# Binder residues facing the R16–E24 helix and the basic loops of an arsenate reductase

Target, an arsenate reductase of the glutaredoxin type from Bacteroidota: MTGIIIYHNGECSKCRGALEILQEKGIPHDVRWYLSDPLSEHELRALLDKLKMKPSDIIRKGEPVYKDQYEGKELSEEEWLQALLDNPILMERPIVEKGEVAIVARPPEKVLEMI

Starting antibody Fv, heavy-chain and light-chain variable domains: VH: EVQLVESGGGLIQPGGSLRLSCAASGLIIRFKDVSWVRQAPGKGLEWVSVITFEGGTNYADSVKGRFTISRDNSKNTLYLQMNSLRAEDTAVYYCARLMGEDHSWGQGTLVTVSS VL: DIQMTQSPSSLSASVGDRVTITCQASQDIDDDLNWYQQKPGKAPKLLIYDADKLYTGVPSRFSGSGSGTDFTFTISSLQPEDIATYYCQQDDSRPYTFGQGTRLEIK

Predicted starting complex, target first:
């Protein structure tokens, strides 16, 4: 059994939808509440590797902190990684991880690709 | 096909109590987040409460402490217990599935709070 | 709470016109935005979910766009049966708040 980890904020409809699918199908999973239990640099790099995405690919650009601190700046991907570490709210969600693969589950039905 | 049927509305004096019911078919409420939404006459839609598939509950500030959402999974029925009713609680109350492919609204039940 | 500000609050248009309604969220809601149509005496009907996806059975003249905080709902060619009040609603964070509504009338 390779465990599923879902990274979510607990309230967004995509997060709720992904959880409903996993629960209704009886799929074992763990939940990472990444806003209250933020990812370390090591964890975030590993997650990005599994996603096959750059830090800039998962930035939520509508957040006030993005507009106040980052909009209009040319940052390297290492600087975007630091932005995510400093501001977990910037990270896109939900993210579903299983083994060496991860996906952004938007729409929630994408979790079915992991099982 | 999903059907949600509300009942229990009526005329009640301020300070009174009422319990609304929502009978569901085509949807198993044990596996789904299900909500109450209300609409005062001539006004917009106001989200009231949700019960999550885990049994967690959440309320709009306007009803917190006075209203209680609950369900009976064996009857596939959602409830809203409304206590300490006020004139501003006068509205059509809808039970609704607000996300996913099974998005659905009932036809509503009218609650009138008036002396 | 996330405030949803709709514009305009009412509008009149002729059959065949392109109609645009906007919705602004007070914080980032990604694409977690729904558009509803409500006719008098009826429950709301979902038209658009996830900001830009057409719900099953909804005519293709309806569309949505946007992400983050700024969203647009469009009727490409207004029909007489489209007279209704339209609501946006965010489902990113509880409470899942609605815009105040846009009443659409035919000239």
């Amino acid at each position: 059994m390779t465990g599923i980890i879902i990274y979510h904020n607990g309230e967004c409809s995509k997060c709720r939808g992904a959880l409903e699918i996993l629960q209704e199908k009886g799929i074992p999973h763990d939940v990472r509440w990444y806003l209250s239990d933020p990812l370390s640099e090591h964890e975030l790099r590993a997650l990005l590797d599994k996603l096959k995405m750059k830090p800039s690919d998962i930035i939520r650009k509508g957040e006030p902190v993005y507009k106040d601190q980052y909009e209009g700046k040319e940052l390297s991907e290492e600087e975007w990684l630091q932005a995510l570490l400093d501001n977990p709210i910037l990270m896109e969600r939900p993210i579903v991880e299983k083994g060496e693969v991860a996906i952004v589950a938007r729409p929630p039905e994408k979790v079915l690709e992991m099982i | 096909e999903v059907q949600l049927v509300e009942s229990g509305g009526g005329l009640i004096q301020p300070g009174g109590s009422l319990r609304l019911s929502c009978a569901a078919s085509g949807l198993i409420i044990r596996f789904k987040d299900v909500s109450w939404v209300r609409q005062a006459p001539g006004k917009g839609l106001e989200w009231v409460s949700v019960i999550t598939f885990e049994g967690g509950t959440n309320y709009a500030d306007s009803v917190k402490g006075r209203f209680t959402i609950s369900r009976d999974n064996s009857k596939n029925t959602l409830y809203l217990q409304m206590n300490s009713l006020r004139a501003e609680d006068t509205a059509v109350y809808y039970c609704a599935r607000l996300m996913g492919e099974d998005h659905s609204w009932g036809q509503g039940t009218l609650v009138t709070v008036s002396s | 709470d996330i405030q949803m500000t709709q514009s305009p609050s009412s509008l009149s248009a002729s059959v065949g016109d392109r109609v645009t309604i906007t919705c602004q969220a007070s914080q980032d809601i990604d694409d977690d935005l729904n558009w509803y149509q409500q006719k008098p005496g009826k429950a709301p009907k979902l038209l658009i979910y996830d900001a830009d996806k057409l719900y099953t059975g909804v005519p293709s003249r309806f569309s949505g766009s946007g992400s983050g905080t700024d969203f647009t709902f469009t009727i490409s060619s207004l029909q007489p049966e489209d007279i209704a009040t339209y609501y946006c609603q965010q489902d990113d964070s509880r409470p899942y708040t609605f815009g105040q509504g846009t009443r659409l009338e035919i000239k």

Numbering runs sequentially along each chain as shown, not by an antibody scheme. Every structure and every binding outcome here was computed from modelled complexes, and nothing was measured.

## The site

The target presented a helical stretch carrying S13, K14, R16, L19, E20, I21, Q23 and E24, a second helical patch with P108, E109 and L112, and loops holding E11, R60, G62, E92, R93, R106 and P107. Positive and negative charges sat close together, with a few greasy residues between them.

In the starting model, the heavy chain faced the first helix. K32 and R97 paired with target E24 and E20, D33 and E54 paired with target R16, and F53 lay among R16, L19, E20 and Q23. The light chain brought a cluster of aspartates to target K14, R60, R93 and R106.

## CDR-L3 at S13, CDR-L1 at R60

One mutant combined light-chain K53Y in CDR-L2 with light-chain D91H in CDR-L3. K53 had no steady target contact. D91 packed against target S13 and hydrogen-bonded to it through both backbone and side chain. Introducing the pair was predicted to lower binding to the target by a wide margin, so neither mutation was kept. Y53 still reached nothing. H91 held S13 by backbone and side chain, though a backbone-to-backbone bond was gone, and light-chain D30 lost its salt bridge with target R93. Those losses look too small to explain the whole predicted drop.

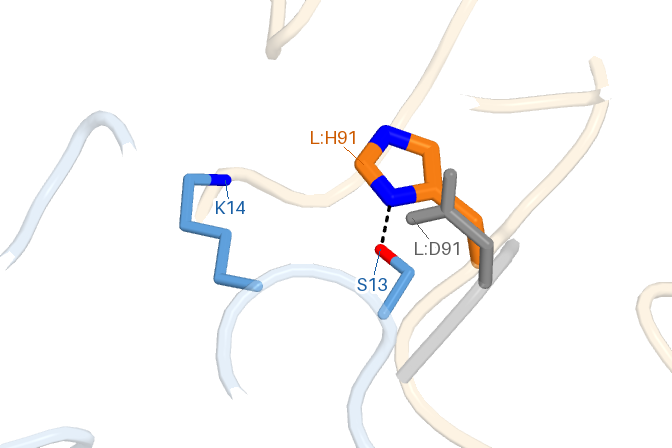
Light-chain D91H near target S13 and K14, with the old side chain in gray, the new one in orange and target residues in blue. Dashes in these pictures mark polar contacts in a single prediction; the description keeps to bonds found in a majority of the models.

The next mutant carried heavy-chain F31V (CDR-H1), heavy-chain T52W (CDR-H2) and light-chain D28L (CDR-L1). F31 had packed on target E24 and T52 on target R16. D28 had formed a salt bridge with target R60, and its side chain had bonded to the backbone of G62 and E63. With the working design as the baseline, the triple mutant was predicted to have far lower affinity, and it was dropped. V31 stayed on E24, W52 only grazed R16, and L28 packed on G62, E63 and P64. Leucine cannot replace the charge that D28 offered R60, which probably hurt, but the three mutations were never separated.

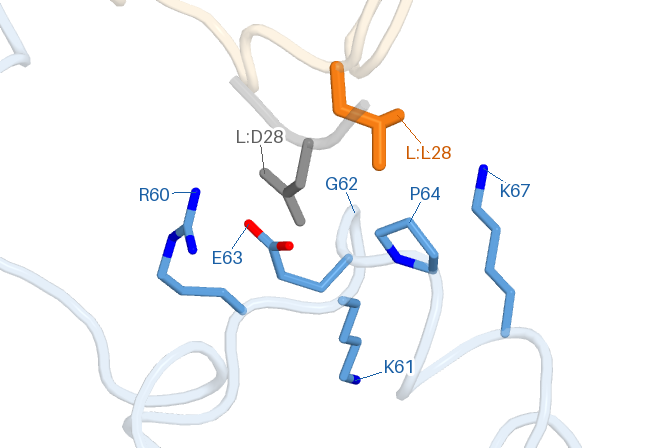
Light-chain D28L among target residues R60, K61, G62, E63, P64 and K67.

## CDR-H1 and CDR-H2 along the helix

Heavy-chain D33E and F53I came next. D33 had a salt bridge with target R16 and a backbone hydrogen bond to target E20, while F53 packed on R16, L19, E20 and Q23. The D33E/F53I double mutation was predicted to compromise affinity for the target, and the working design stood. E33 kept both the salt bridge and the backbone bond. I53 touched only E20 and Q23, and heavy-chain E54 lost its salt bridge with R16. The smaller contact at position 53 is a plausible cause, though D33E was not tested apart from it.

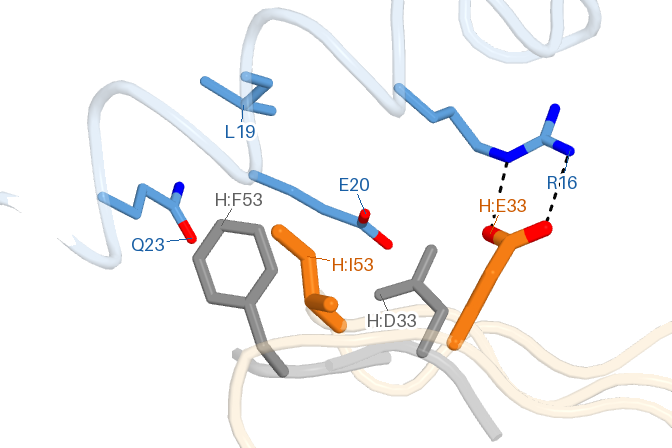
Heavy-chain D33E and F53I beside target R16, L19, E20 and Q23.

Another mutant paired heavy-chain F53W with light-chain D92Y. F53 had its four-residue contact, and D92 had a salt bridge with target R93 plus a backbone-to-backbone bond with target C12. Introducing both was predicted to lower binding to the target greatly, and neither was kept. W53 packed on L19 and Q23 only. Y92 hydrogen-bonded to R60 and E63 and packed on R60, but light-chain D30 also lost its salt bridge with R93. The new bonds probably did not repay the negative charge lost near R93.

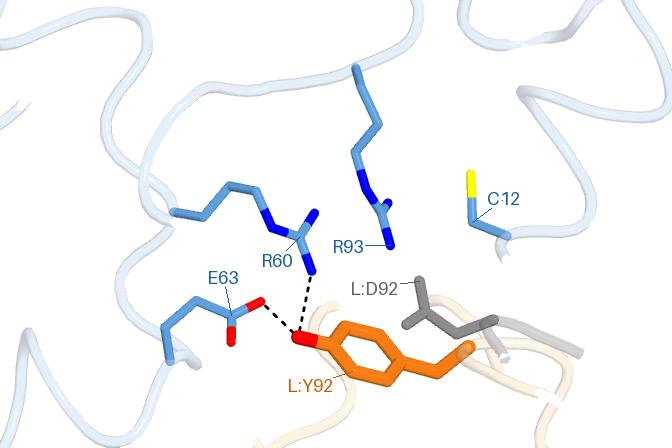
Light-chain D92Y with target C12, R60, E63 and R93.

Heavy-chain K32H was then tried alone. K32 had formed a salt bridge with target E24. With the working design as the baseline, K32H was predicted to lower affinity for the target severely, and lysine stayed. The model gave no trustworthy placement for this mutant, so its contacts cannot be compared. One likely factor is charge: histidine is mostly neutral near physiological pH, and so a weaker partner for a glutamate.

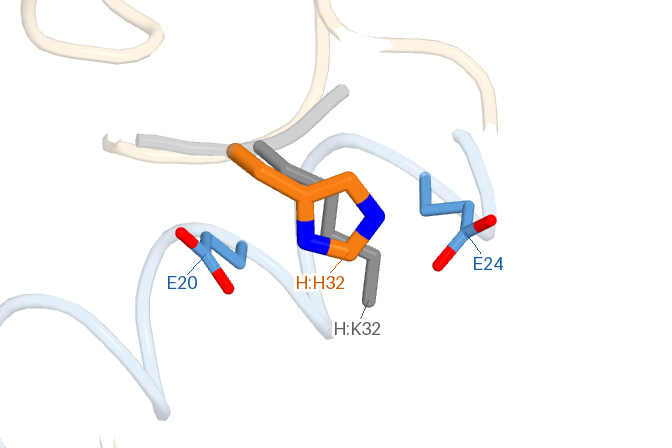
Heavy-chain K32H laid onto the earlier design's pose, near target E20 and E24.

## CDR-L3 and CDR-L1 near R93 and R60

Light-chain D92Y was next tested by itself, against the same D92 contacts with target R93 and C12. The D92Y mutation was predicted to compromise affinity for the target, and D92 was retained. Y92 packed on R93, but the salt bridge and the bond with C12 were gone. Light-chain D28 also lost its bond to the backbone of G62, and D30 its packing on R106. With only one mutation present, the predicted loss belongs to D92Y, and the missing negative charge is the likeliest reason.

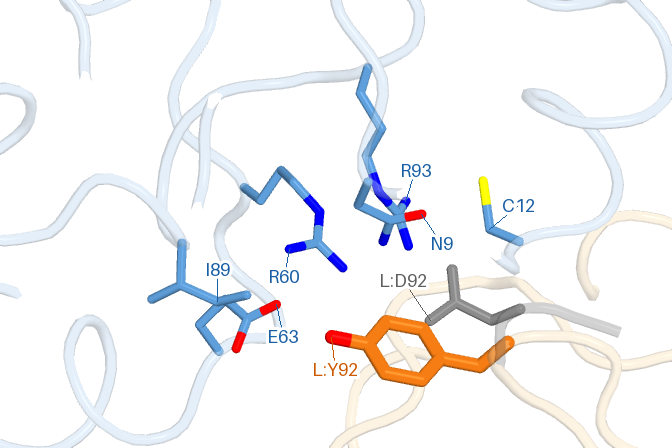
Light-chain D92Y with target N9, C12, R60, E63, I89 and R93.

A triple mutant joined heavy-chain F53T to light-chain K53Y and D92Y. F53 again started from its broad helix contact, light-chain K53 from none, and D92 from R93 and C12. Introducing all three was predicted to lower binding to the target, so the working design was unchanged. T53 hydrogen-bonded to R16 and Q23, Y53 still found no partner, and Y92 bonded to R60 and E63. Light-chain D31 lost its salt bridge with target K14. Losing the charge at position 92 probably contributed, while the other two mutations cannot be judged from this mutant.

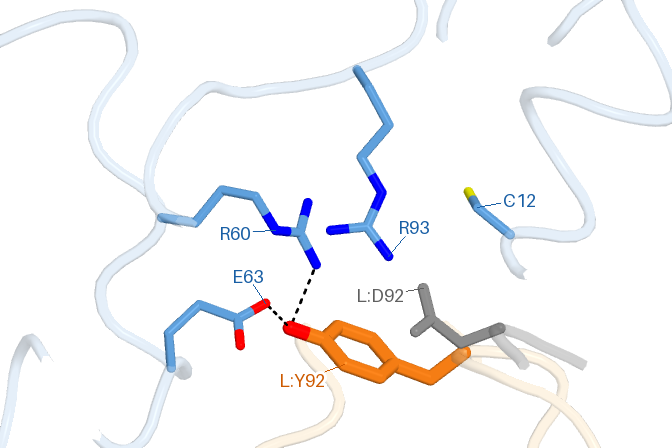
Light-chain D92Y in the triple mutant, with target C12, R60, E63 and R93.

Light-chain D28A and D92P followed, removing the side chains that had paired with target R60 and R93. With the working design as the baseline, this double mutant was predicted to lower affinity for the target, and both aspartates stayed. A28 packed only on G62, and P92 made marginal contact. D30 also lost its salt bridges with R93 and R106. Taking two negative charges from an arginine-rich area is the probable cause, with the shares unresolved.

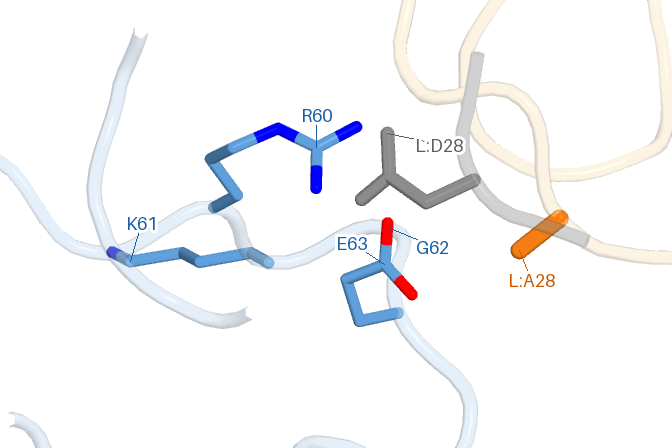
Light-chain D28A near target R60, K61, G62 and E63.

## CDR-H2, CDR-H3 and the foot of CDR-L3

The next mutant combined heavy-chain F53K with light-chain D91N. F53 packed on the helix, and D91 held S13. The F53K/D91N double mutation was predicted to compromise affinity for the target heavily, and it was rejected. N91 kept every S13 contact. K53 packed only on Q23, and heavy-chain D33 lost its backbone bond to E20. That points towards K53, which put a positive charge near target R16 in place of an aromatic ring, but the pair was not split.

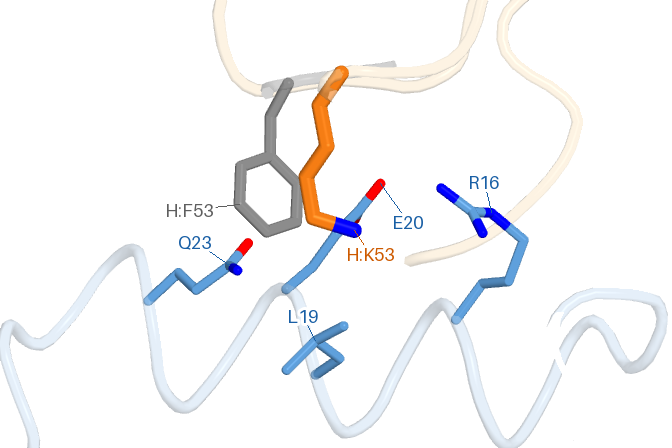
Heavy-chain F53K with target R16, L19, E20 and Q23.

Heavy-chain R97P and light-chain R94L were made together. R97 had a salt bridge with target E20. R94 packed on target E11 and bonded to it through its backbone, but sat near the like-charged R16. Introducing the two was predicted to lower binding to the target by a large amount, and both arginines were kept at this stage. P97 had no steady contact and L94 only brushed E11. Heavy-chain K32 picked up a salt bridge with E20, but losing R97's positive charge there probably still cost something.

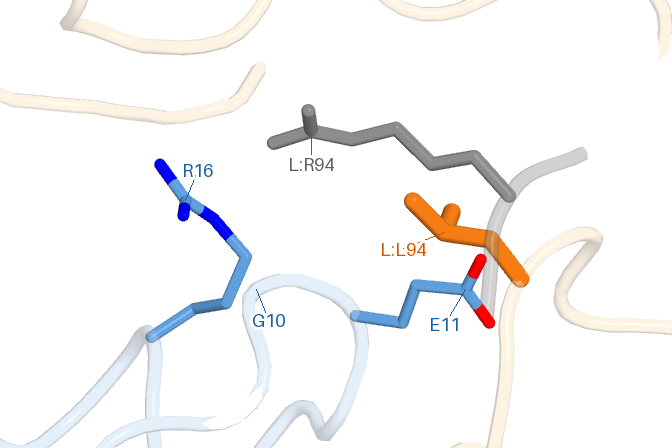
Light-chain R94L near target G10, E11 and R16.

Three mutations came next: heavy-chain D33E, light-chain K53Y and light-chain R94F. The old residues had the contacts already described: D33 with R16 and E20, K53 with nothing, R94 with E11. With the working design as the baseline, this mutant was predicted to raise affinity for the target, and all three mutations were carried forward. E33 kept its salt bridge and backbone bond, Y53 now packed on P107, and F94 packed on R16. Heavy-chain E54 lost its salt bridge with R16. Swapping a like-charged arginine beside R16 for a neutral aromatic is a reasonable explanation, but no single mutation can claim the gain.

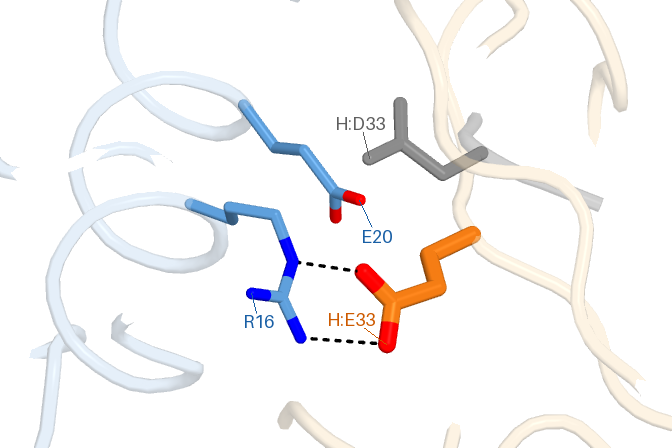
Heavy-chain D33E with target R16 and E20.

## CDR-L1, CDR-L2 and the S13 contact

Light-chain D28E and Y53L were tried on the updated design, in which D28 packed on target K61 and G62 and Y53 on target P107. The D28E/Y53L double mutation was predicted to spare affinity for the target, with no clear change, so D28 and Y53 remained. E28 packed on G62 and L53 on P107. Both swaps preserved the general character of the side chain, acidic at 28 and hydrophobic at 53, which fits the flat result.

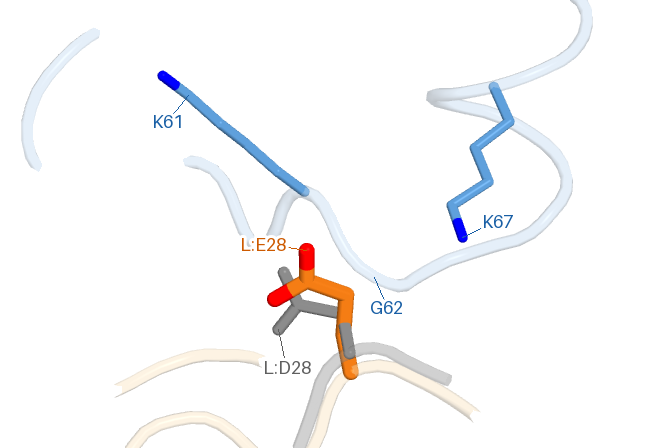
Light-chain D28E near target K61, G62 and K67.

Light-chain D91H then returned as a single mutation. D91 now had a backbone bond to S13 and a salt bridge with K14. Introducing D91H was predicted to raise binding to the target, and H91 joined the working design. It bonded to S13 through backbone and side chain, while light-chain D31 took up the salt bridge with K14. That handover may be why losing the aspartate cost so little. The same mutation had accompanied a large predicted drop alongside K53Y in the starting design, so its effect appears to depend on its surroundings.

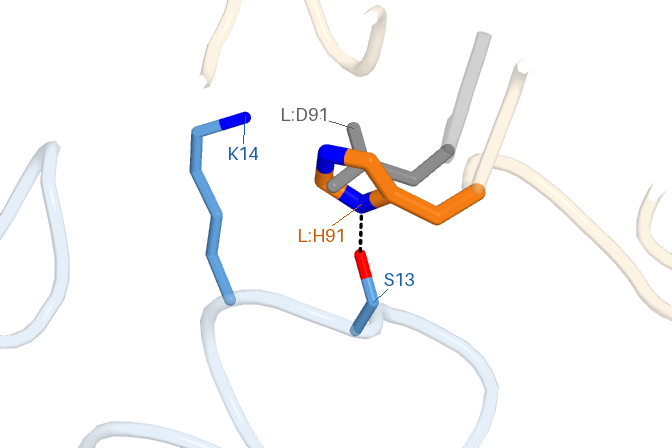
Light-chain D91H with target S13 and K14.

## CDR-H3 near E109

Heavy-chain E101Q was paired with light-chain F94L. E101 only grazed target E109, and F94 packed on target R16. With the working design as the baseline, the pair was predicted to lower affinity for the target drastically, and it was discarded. Q101 still grazed E109 and L94 still packed on R16. Elsewhere, heavy-chain F53 lost R16 and light-chain Y53 lost P107. Leucine is smaller than phenylalanine and not aromatic, which may matter, but the contacts do not account for so large a drop.

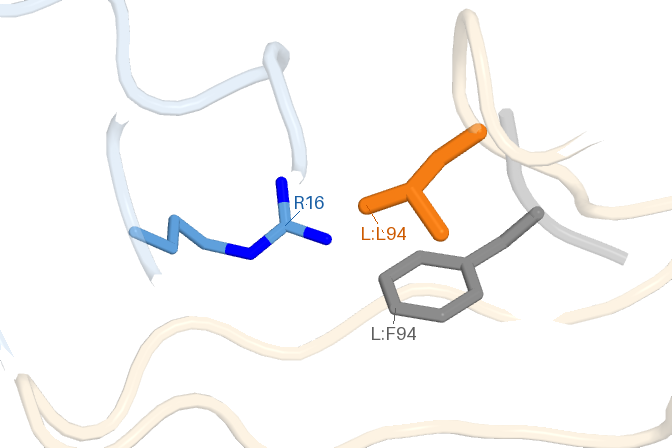
Light-chain F94L beside target R16.

Heavy-chain T52L and E101L were next. T52 made slight contact with target R16, and E101 with target E109. The T52L/E101L double mutation was predicted to boost affinity for the target, and both changes were carried forward. L52 packed on R16, L101 packed on I21 and E109, and light-chain Y49 gained packing and a hydrogen bond with E109. Replacing an acid near E109 with a hydrophobic side chain probably helped, though T52L may share the credit.

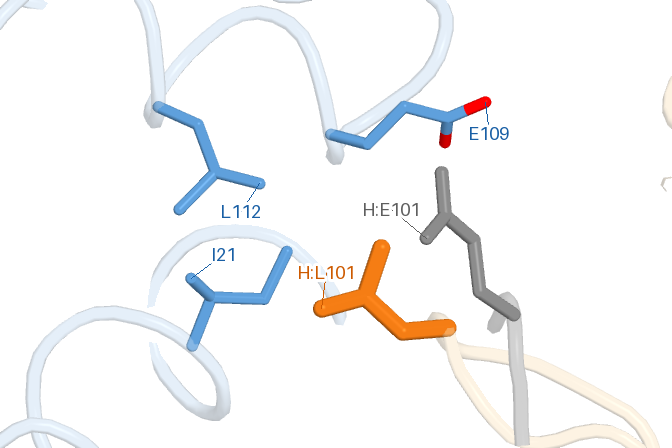
Heavy-chain E101L with target I21, E109 and L112.

## Buried and outlying positions

One mutant carried heavy-chain V34M and F53T with light-chain Y55H. V34 and Y55 had no steady target contact, while F53 still packed on R16, L19, E20 and Q23. Introducing the three was predicted to leave binding to the target essentially intact, so the working design kept its original residues. M34 and H55 touched nothing, T53 packed only on E20, and heavy-chain L101 lost I21. The contacts do not explain why so much lost packing carried no predicted penalty.

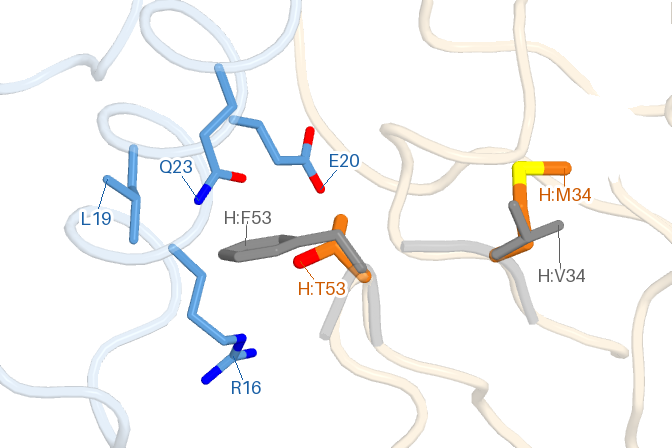
Heavy-chain V34M and F53T, with target R16, L19, E20 and Q23.

Heavy-chain I29L and N58K changed two residues without steady target contacts. With the working design as the baseline, they were predicted to keep affinity for the target about level, and they were not adopted. Neither new side chain reached the target, which fits the small effect, although heavy-chain L52 lost its packing on R16.

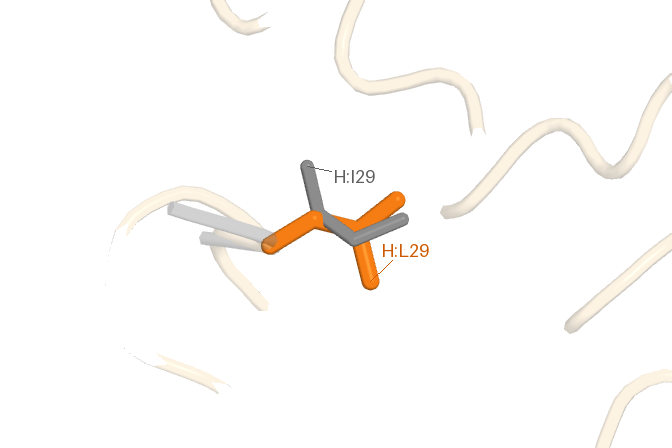
Heavy-chain I29L, with no target residue close enough to be drawn.

## The whole interface

The best design was therefore the one holding heavy-chain D33E, T52L and E101L with light-chain K53Y, D91H and R94F. Its predicted binding was far better than that of the starting antibody.

Final antibody Fv, heavy-chain and light-chain variable domains: VH: EVQLVESGGGLIQPGGSLRLSCAASGLIIRFKEVSWVRQAPGKGLEWVSVILFEGGTNYADSVKGRFTISRDNSKNTLYLQMNSLRAEDTAVYYCARLMGLDHSWGQGTLVTVSS VL: DIQMTQSPSSLSASVGDRVTITCQASQDIDDDLNWYQQKPGKAPKLLIYDADYLYTGVPSRFSGSGSGTDFTFTISSLQPEDIATYYCQQHDSFPYTFGQGTRLEIK

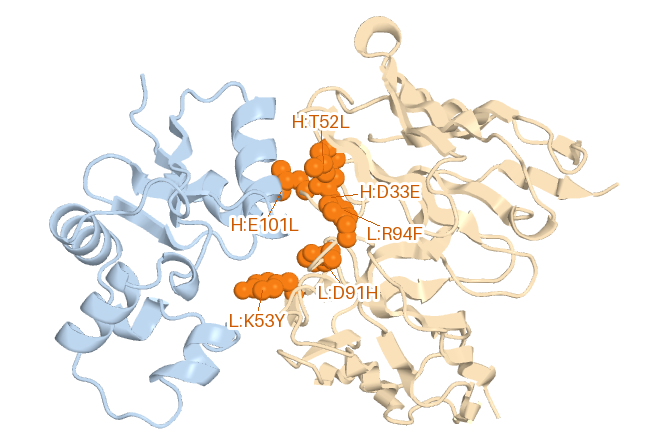
The whole final complex, target in pale blue and binder in pale orange, with side chains that differ from the start as orange spheres.

## What this site wants from a binder

On the heavy chain, the predictions favor a positive charge at position 32, facing target E24 and E20. Losing lysine there was costly on its own. Arginine at 97 looks valuable opposite E20, though it was only tested alongside another change. Position 33 wants an acid for R16, and either aspartate or glutamate kept that salt bridge. Phenylalanine at 53 is the safer choice: isoleucine, tryptophan and lysine all appeared in weaker combinations, while threonine gave mixed results. Leucines at 52 and 101 suit the surfaces near R16 and E109, but they were credited only as a pair.

On the light chain, the aspartates at 30, 31, 32 and 50 supply negative charge to K14, R60, R93 and R106. They were never mutated, so their importance is inferred from contacts. An acid at 92 was favored in the starting design, although it had no notable contact in the final model. Position 28 tolerated aspartate or glutamate, whereas leucine and alanine appeared only in weaker combinations. Histidine at 91 suits S13 in the later design, phenylalanine at 94 suits R16, and a hydrophobic residue at 53 can rest on P107.

The predictions advise against stripping acids from the light-chain face, removing positive charge opposite E20 and E24, or placing it beside R16. They also counsel retesting a mutation when its neighbors change, as D91H showed.